Nanobody mutants against a Pedobacter DUF4292 domain-containing protein

Target, the DUF4292 domain-containing protein: MKKLILILIIALFYGCSQSPTFTKDKMLTDFLDIDAIEKAEILNNYGTFLLNKTQLENLKTALKKLNYEPNQDIKVGAKGVSFTINKKEYHLSMRTNGEMAEIFVNNESLVFKTNGLNLDNYKKN

Starting nanobody (numbered sequentially, as is the target): QVQLQESGGGLVQAGGSLRLSCAASGSIYSIKDAGWYRQAPGKEREFVAGISSGGSTDYADSVKGRFTISRDNAKNTVYLQMNSLKPEDTAVYYCAVLALLPREGDPDDLYERLYWGQGTQVTVSS

This is the structural model for those sequences.
Amino acid sequence: MKKLILILIIALFYGCSQSPTFTKDKMLTDFLDIDAIEKAEILNNYGTFLLNKTQLENLKTALKKLNYEPNQDIKVGAKGVSFTINKKEYHLSMRTNGEMAEIFVNNESLVFKTNGLNLDNYKKN
Amino acid sequence: QVQLQESGGGLVQAGGSLRLSCAASGSIYSIKDAGWYRQAPGKEREFVAGISSGGSTDYADSVKGRFTISRDNAKNTVYLQMNSLKPEDTAVYYCAVLALLPREGDPDDLYERLYWGQGTQVTVSS
């Protein structure tokens, strides 16, 4: 009884005294297999178009840098990217200033810092 | 397939009012976020107003105090009340809707997609 109570107290203090690591460092790659993206279509200032292979690899690298952020109210932006993983379509919506993005995965709305992702860096070729 | 239909545009004198509507139709589970954008000839499309699923609103500085965005979730419709209109408000107005949709073959597997309306012309004369 005494040892069980002490273990519970230590676990509570340990969990309460430190930031939850599972929420602090979560990335988009913790929710989606970014390397498995088969194709992507961008909507930006230059239009709507499919990325070529070089652009797709560049996008994958940028998407791996997205940090999970707690939900905030979203203001619908004009830009986004749709991509396919295992025949399932996903859509990443950029907020108006491009600093945050939102994507719906496993019936959850997830918000991320974009960390320099700028969809206008892609142009149709 | 989701389709957005804007209505309520037209020609109005400066100082007048218009109410834009954007009705979403199709297999929609719900509307998440929605907004209004506008584009004048030769300019980039610019943000006008946005409303979240929770009802929080945001406005471009140029329209604050004159425009009000609202939504009716039962009708899947978004509104923009535009008061004290100025010639500078002349543009094509587009609604944008982030819709939550069931995936084909699995109505419990949801995904989001951004949809745009066709646009409605607003012209404000001096």

All structures and binding outcomes here are computed predictions of interface quality, with no experiment behind them.

1. The predicted effect of L100W, in CDR3, is to weaken binding greatly. In the starting design, the first incumbent, binder Leu100 rests against target Phe104. The tryptophan mutant has no reliable pose, so its contacts cannot explain the result, although the indole may simply be too large for the space.

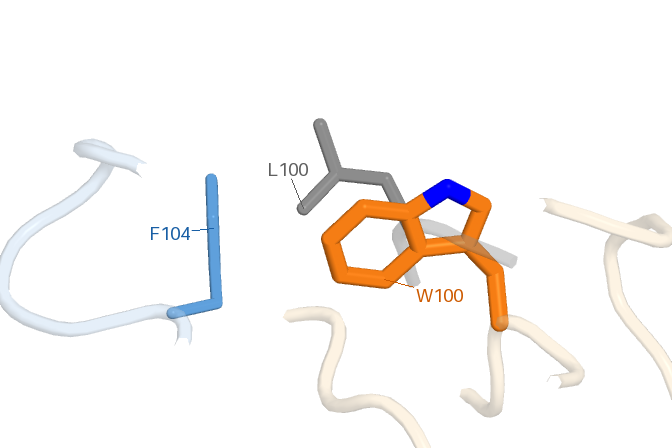
L100W beside target Phe104, with the old side chain in gray, the new one in orange and the target in blue. The close-ups each come from a single predicted structure, whose polar contacts are dashed; a bond that most other predictions lack is treated as absent in the text.

2. L110I, in CDR3, may make the binder bind more tightly than the incumbent, according to the prediction. Isoleucine keeps leucine's contact with target Phe104, while the backbone hydrogen bonds from binder positions 108 and 110 to target Asn107 disappear. Elsewhere, binder Ser56 gains a hydrogen bond to target Lys75 and binder Leu98 meets target Val76, though binder Asp33 comes near the like-charged target Glu102. Any benefit seems to lie in a shifted fit more than in the side chain itself. This mutant becomes the incumbent.

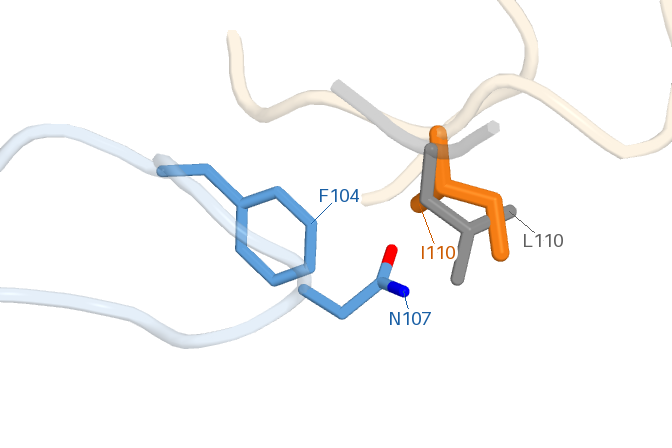
L110I with target Phe104 and Asn107.

3. D58F, in CDR2, is predicted to be strongly affinity-lowering. Binder Asp58 lies against target Lys75 and forms a salt bridge with it, whereas phenylalanine keeps only the packing. The binder's Tyr37, Phe47 and Ser52 also lose contacts with the target's Val76, Thr96 and Lys75, respectively. A carboxylate probably suits this lysine better than a bulky, uncharged ring.

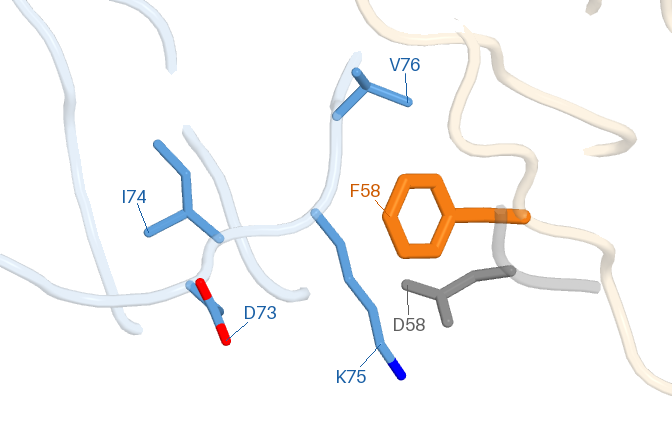
D58F with target Asp73, Ile74, Lys75 and Val76.

4. Modelling suggests that E112Q, in CDR3, enhances recognition of the target. Binder Glu112 touches target Phe104 and hydrogen-bonds to target Ser109, but sits close to the negative charge of target Glu102. Glutamine gives up the Ser109 bond and instead hydrogen-bonds to Glu102 and to the backbone of target His91 and Glu102, while lying against Ile103 and Phe104. An amide of nearly the same shape can donate hydrogen bonds, which likely turns a repulsion into an attraction. The incumbent now carries L110I and E112Q.

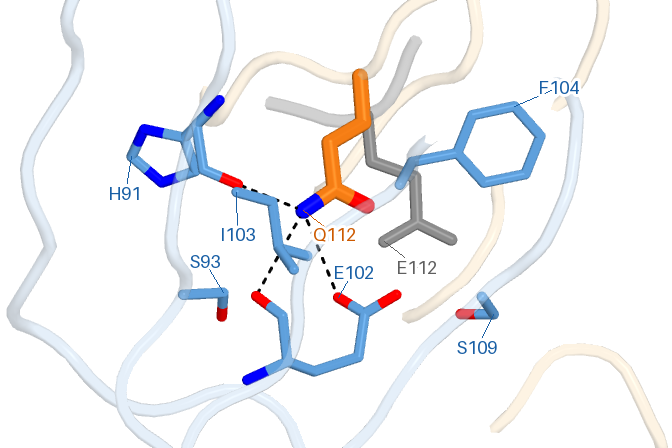
E112Q with target His91, Glu102, Ile103, Phe104 and Ser109.

5. What G50Y in CDR2 is expected to do to binding is weaken it severely. Binder Gly50 only grazes target Lys75. Tyrosine reaches target Val76, but binder Tyr37 loses its hydrogen bond to the Val76 backbone and its contact with target Gly77, and binder Lys32 loses its bond to target Ser109. The ring appears to take up room that this target loop needs in order to settle against the binder.

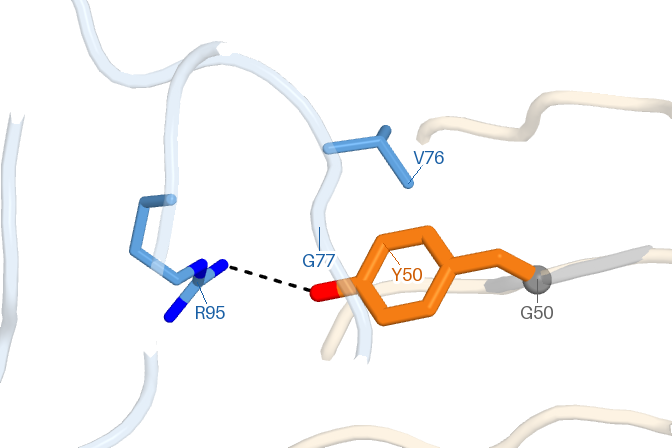
G50Y with target Val76, Gly77 and Arg95, the old binder superimposed on the new pose.

6. L114F, in CDR3, may leave the binder with lower predicted affinity than the incumbent. Binder Leu114 sits against target His91, and phenylalanine extends that contact to target Leu43 and Ala78. However, binder Tyr37 lets go of target Val76 and Gly77, and binder Phe47 leaves target Thr96. The added local packing seems to come at the expense of the framework's fit.

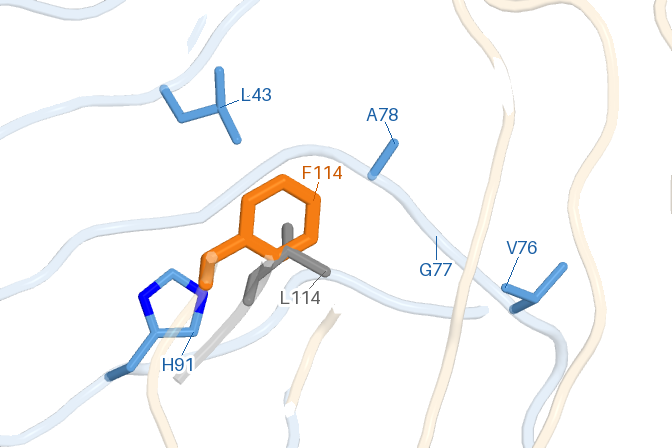
L114F with target Leu43, Ala78 and His91.

7. D108N, in CDR3, is computed to be affinity-lowering. Binder Asp108 is only marginally in contact with target Asn107, and the asparagine forms a backbone hydrogen bond with it. Over in CDR2, binder Ser52 loses its contact with target Lys75 and binder Ser56 its hydrogen bond to target Asp73. The local contacts do not explain the decline.

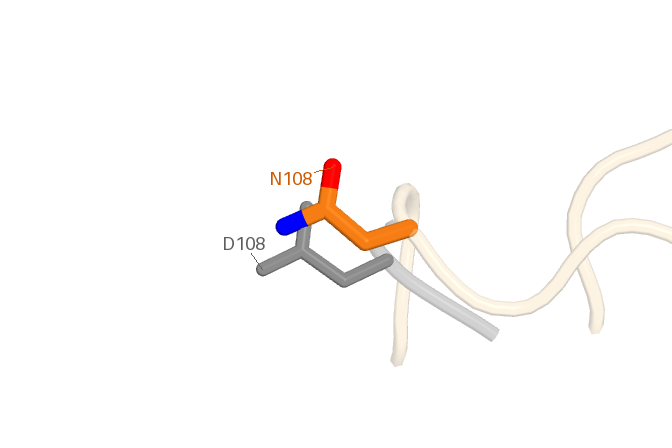
D108N, with no target residue near enough to be drawn.

8. The prediction is that R113N, in CDR3, hinders recognition of the target. Binder Arg113 forms a salt bridge with target Glu89, while the shorter, neutral asparagine merely brushes target Ser82 and His91. The neighbouring binder Gln112 also loses its hydrogen bond to target Glu102. Both the reach and the charge of arginine probably matter here.

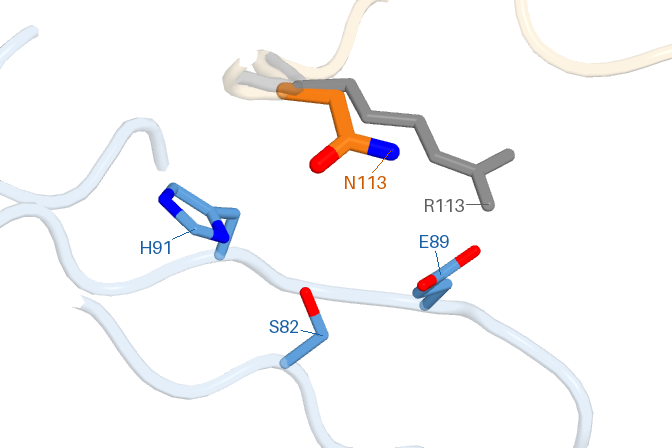
R113N with target Ser82, Glu89 and His91.

9. The modelled effect of L100V is to weaken binding. Unlike binder Leu100, valine makes no lasting contact with target Phe104 or any other target residue. Binder Arg113 picks up a salt bridge with target Glu41, but the binder's Tyr37, Phe47 and Ser52 all lose packing contacts. Taken with L100W, this suggests that the site is selective for size, with valine too short and tryptophan too large.

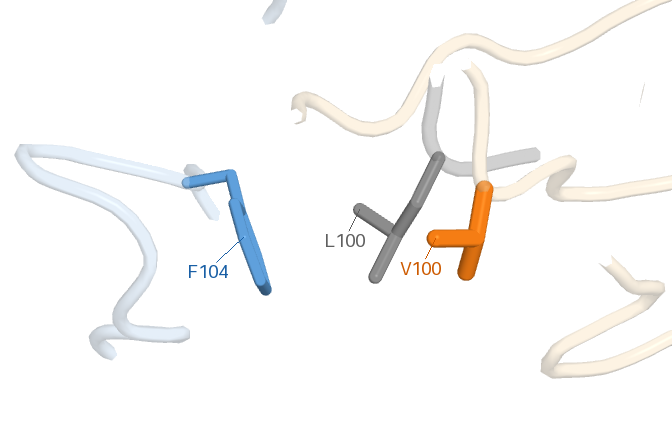
L100V with target Phe104.

10. I110L, which restores the original residue, may give the binder higher predicted affinity than the incumbent. Binder Ile110 contacts target Phe104, whereas leucine now lies against target Asn107 and hydrogen-bonds to it through the backbone. Binder Tyr111 also gains a contact with target Glu89. The opposite swap was favored when binder position 112 was glutamate, so the preference may depend on that neighbour, and neither isomer is better in general. This mutant becomes the incumbent, carrying E112Q alone.

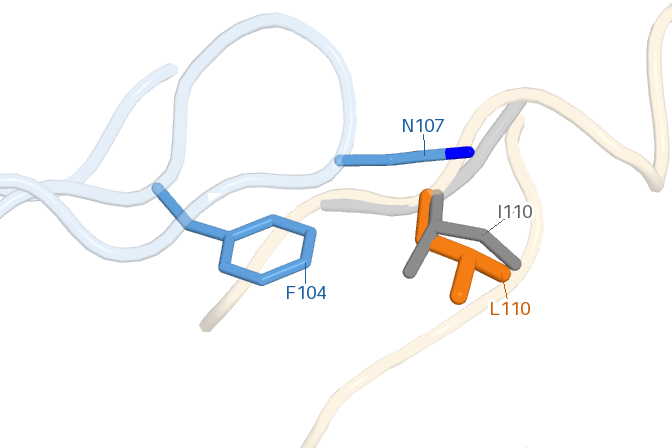
I110L with target Phe104 and Asn107.

11. D108N, made this time with Leu110 in place, is predicted to be roughly affinity-preserving. Aspartate and asparagine at this binder position both make a backbone hydrogen bond to target Asn107, and nothing else changes at the interface. A main-chain bond plausibly tolerates either side chain, but asparagine helps in neither background. The incumbent keeps Asp108.

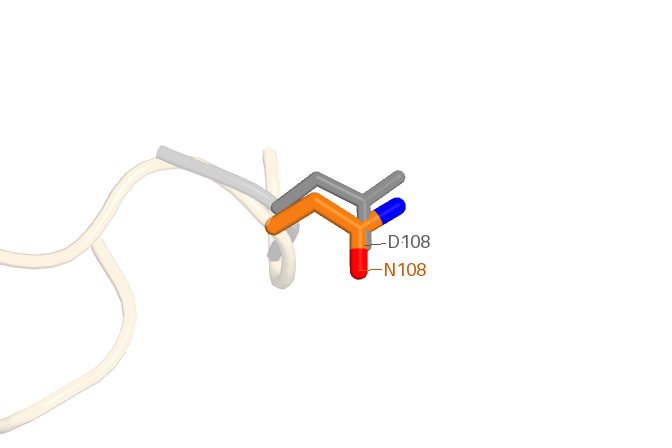
D108N in the Leu110 background, with no target residue close enough to show.

12. Modelling suggests that Q112I greatly hinders recognition of the target. Isoleucine keeps the contact with target Phe104 but cannot make binder Gln112's hydrogen bonds to target Glu102 and the His91 backbone, and it no longer touches target Ile103. Binder Lys32 also loses hold of target Phe104 and Ser109. Avoiding a negative charge is apparently not enough, and glutamine's advantage likely rests on its hydrogen bonding too.

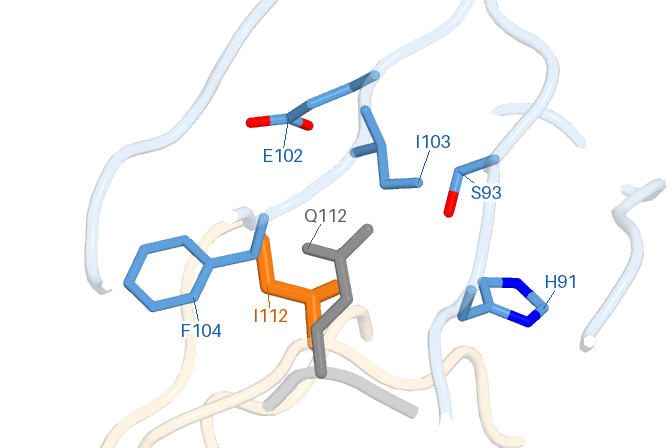
Q112I with target His91, Glu102, Ile103 and Phe104.

13. What K32N in CDR1 is predicted to do to binding is weaken it sharply. Binder Lys32 forms a salt bridge with target Glu102, lies along Phe104 and hydrogen-bonds to Ser109. Asparagine manages only a hydrogen bond to Glu102, and the binder's Ser52 and Ser56 lose their contacts around target Asp73 and Lys75. Lysine probably fits because its long aliphatic stem can cover the ring while its charged tip reaches the polar partners.

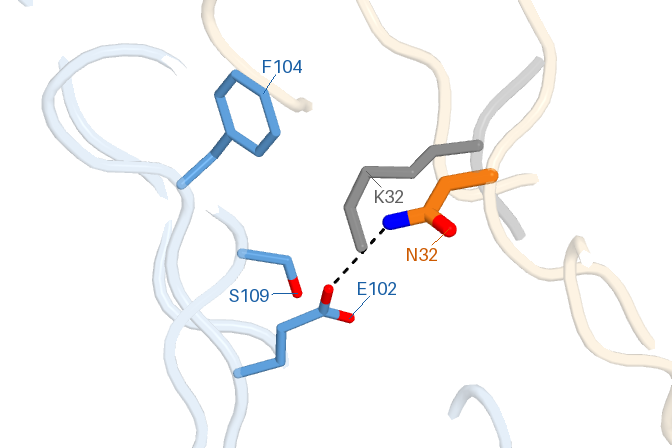
K32N with target Glu102, Phe104 and Ser109.

14. Y111W, in CDR3, may make the binder bind less tightly than the incumbent, by prediction. Tryptophan rests against target Glu89 as binder Tyr111 does, but the salt bridge from binder Arg113 to that glutamate is lost. The larger ring may disturb the pairing without adding a contact of its own. As with R113N, a worse outcome accompanies the loss of this bridge.

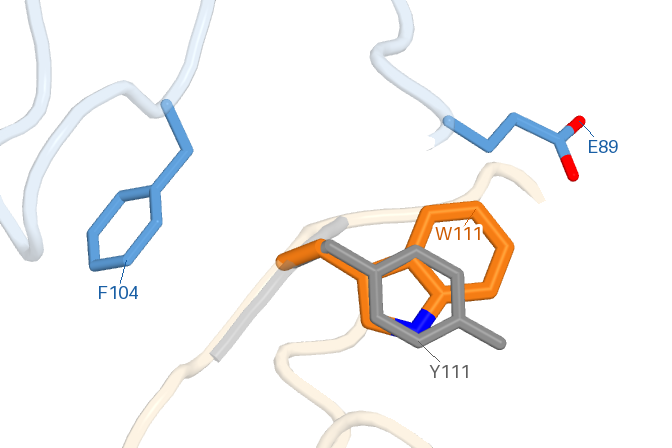
Y111W with target Glu89 and Phe104.

15. D33K, in CDR1, is modelled as affinity-lowering. Binder Asp33 touches target Val76 and forms a salt bridge with target Arg95, although it lies near the like-charged target Glu102. Lysine trades these for salt bridges with target Asp73 and Glu102, plus packing and a backbone hydrogen bond at target Ile74. Meanwhile the binder's Lys32, Tyr37 and Phe47 lose contact with the target's Phe104, Gly77 and Thr96, respectively. The new charge pairs look attractive, but they apparently do not repay the loss of the Arg95 bridge and the surrounding fit.

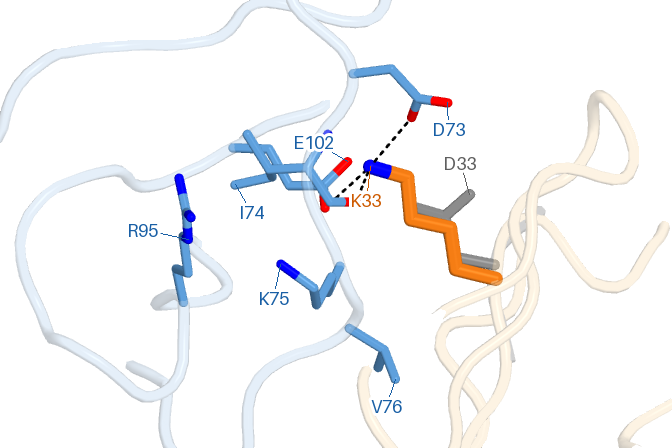
D33K with target Asp73, Ile74, Val76, Arg95 and Glu102.

16. The prediction is that L98W, in CDR3, severely hinders recognition of the target. Binder Leu98 sits against target Ser93, and tryptophan reaches target His91 as well. The binder's Leu114 and Trp116 gain contact with target Leu43, but binder Lys32 separates from target Phe104 and Ser109, and binder Tyr37 loses its bond to the target's Val76 backbone. The indole probably acts as a wedge in a closely fitted part of the interface.

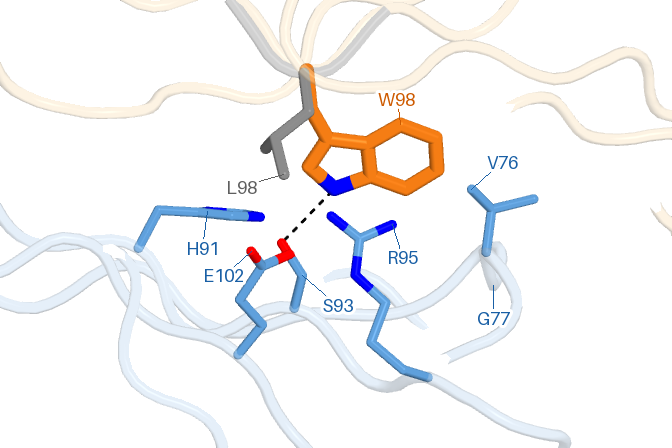
L98W with target Val76, His91, Ser93 and Glu102.

17. The computed effect of R103K, in CDR3, is to weaken binding greatly. Binder Arg103 lies against target Lys88 and hydrogen-bonds to the backbone of target Glu89. Lysine keeps neither interaction and leaves a positive charge close to Lys88, while the binder's Lys32, Ser52 and Tyr111 also lose contacts. Arginine's flat guanidinium group, with its spread-out charge and broad hydrogen-bonding edge, likely suits this spot in a way that a compact ammonium group cannot.

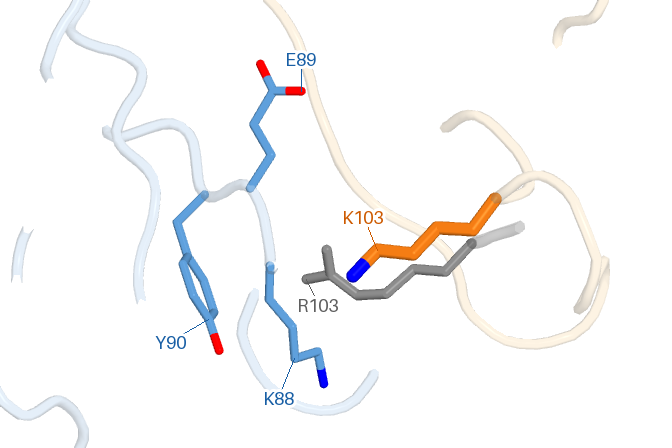
R103K with target Lys88, Glu89 and Tyr90.

The best design overall is mutant 10, which differs from the starting nanobody only by E112Q. It is predicted to bind far better than the start, with a confidently modelled interface.

Its sequence is: QVQLQESGGGLVQAGGSLRLSCAASGSIYSIKDAGWYRQAPGKEREFVAGISSGGSTDYADSVKGRFTISRDNAKNTVYLQMNSLKPEDTAVYYCAVLALLPREGDPDDLYQRLYWGQGTQVTVSS

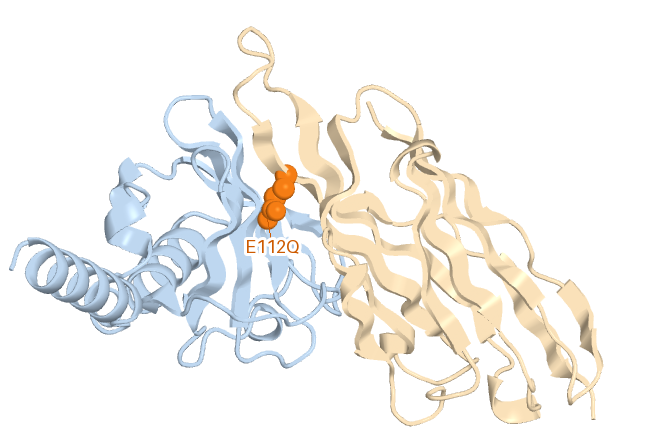
The final complex, with the target in pale blue, the binder in pale orange and the side chain that differs from the start as orange spheres.

The predictions favor a binder that complements the target strand bearing Glu102 and Phe104. Binder position 112 does best with a neutral amide that hydrogen-bonds to target Glu102 and the His91 backbone. Position 32 needs a long, positive side chain such as lysine, and position 100 a leucine-sized hydrophobic group against target Phe104. Around target Lys88 and Glu89, the models favor arginine at binder positions 103 and 113 and tyrosine at 111, with binder Asp109 also pairing with Lys88.

Along the target loop from Asp73 to Ala78, the favored arrangement keeps binder Gly50 small, Asp58 beside target Lys75 and Asp33 paired with nearby target Arg95. The binder's Tyr37, Phe47, Ser52 and Ser56 were not mutated, but their contacts often disappear in poorer mutants. Positions 108 and 110 meet target Asn107 largely through the backbone, with leucine preferred at 110 once Gln112 is present.

The predictions disfavor an acid or a purely hydrophobic residue at binder position 112, shorter replacements at 32, 100, 103 and 113, a charge reversal at 33, and larger aromatic groups at 50, 58, 98, 100, 111 and 114. Extra contacts at a mutated residue are not expected to help when they displace the fit elsewhere.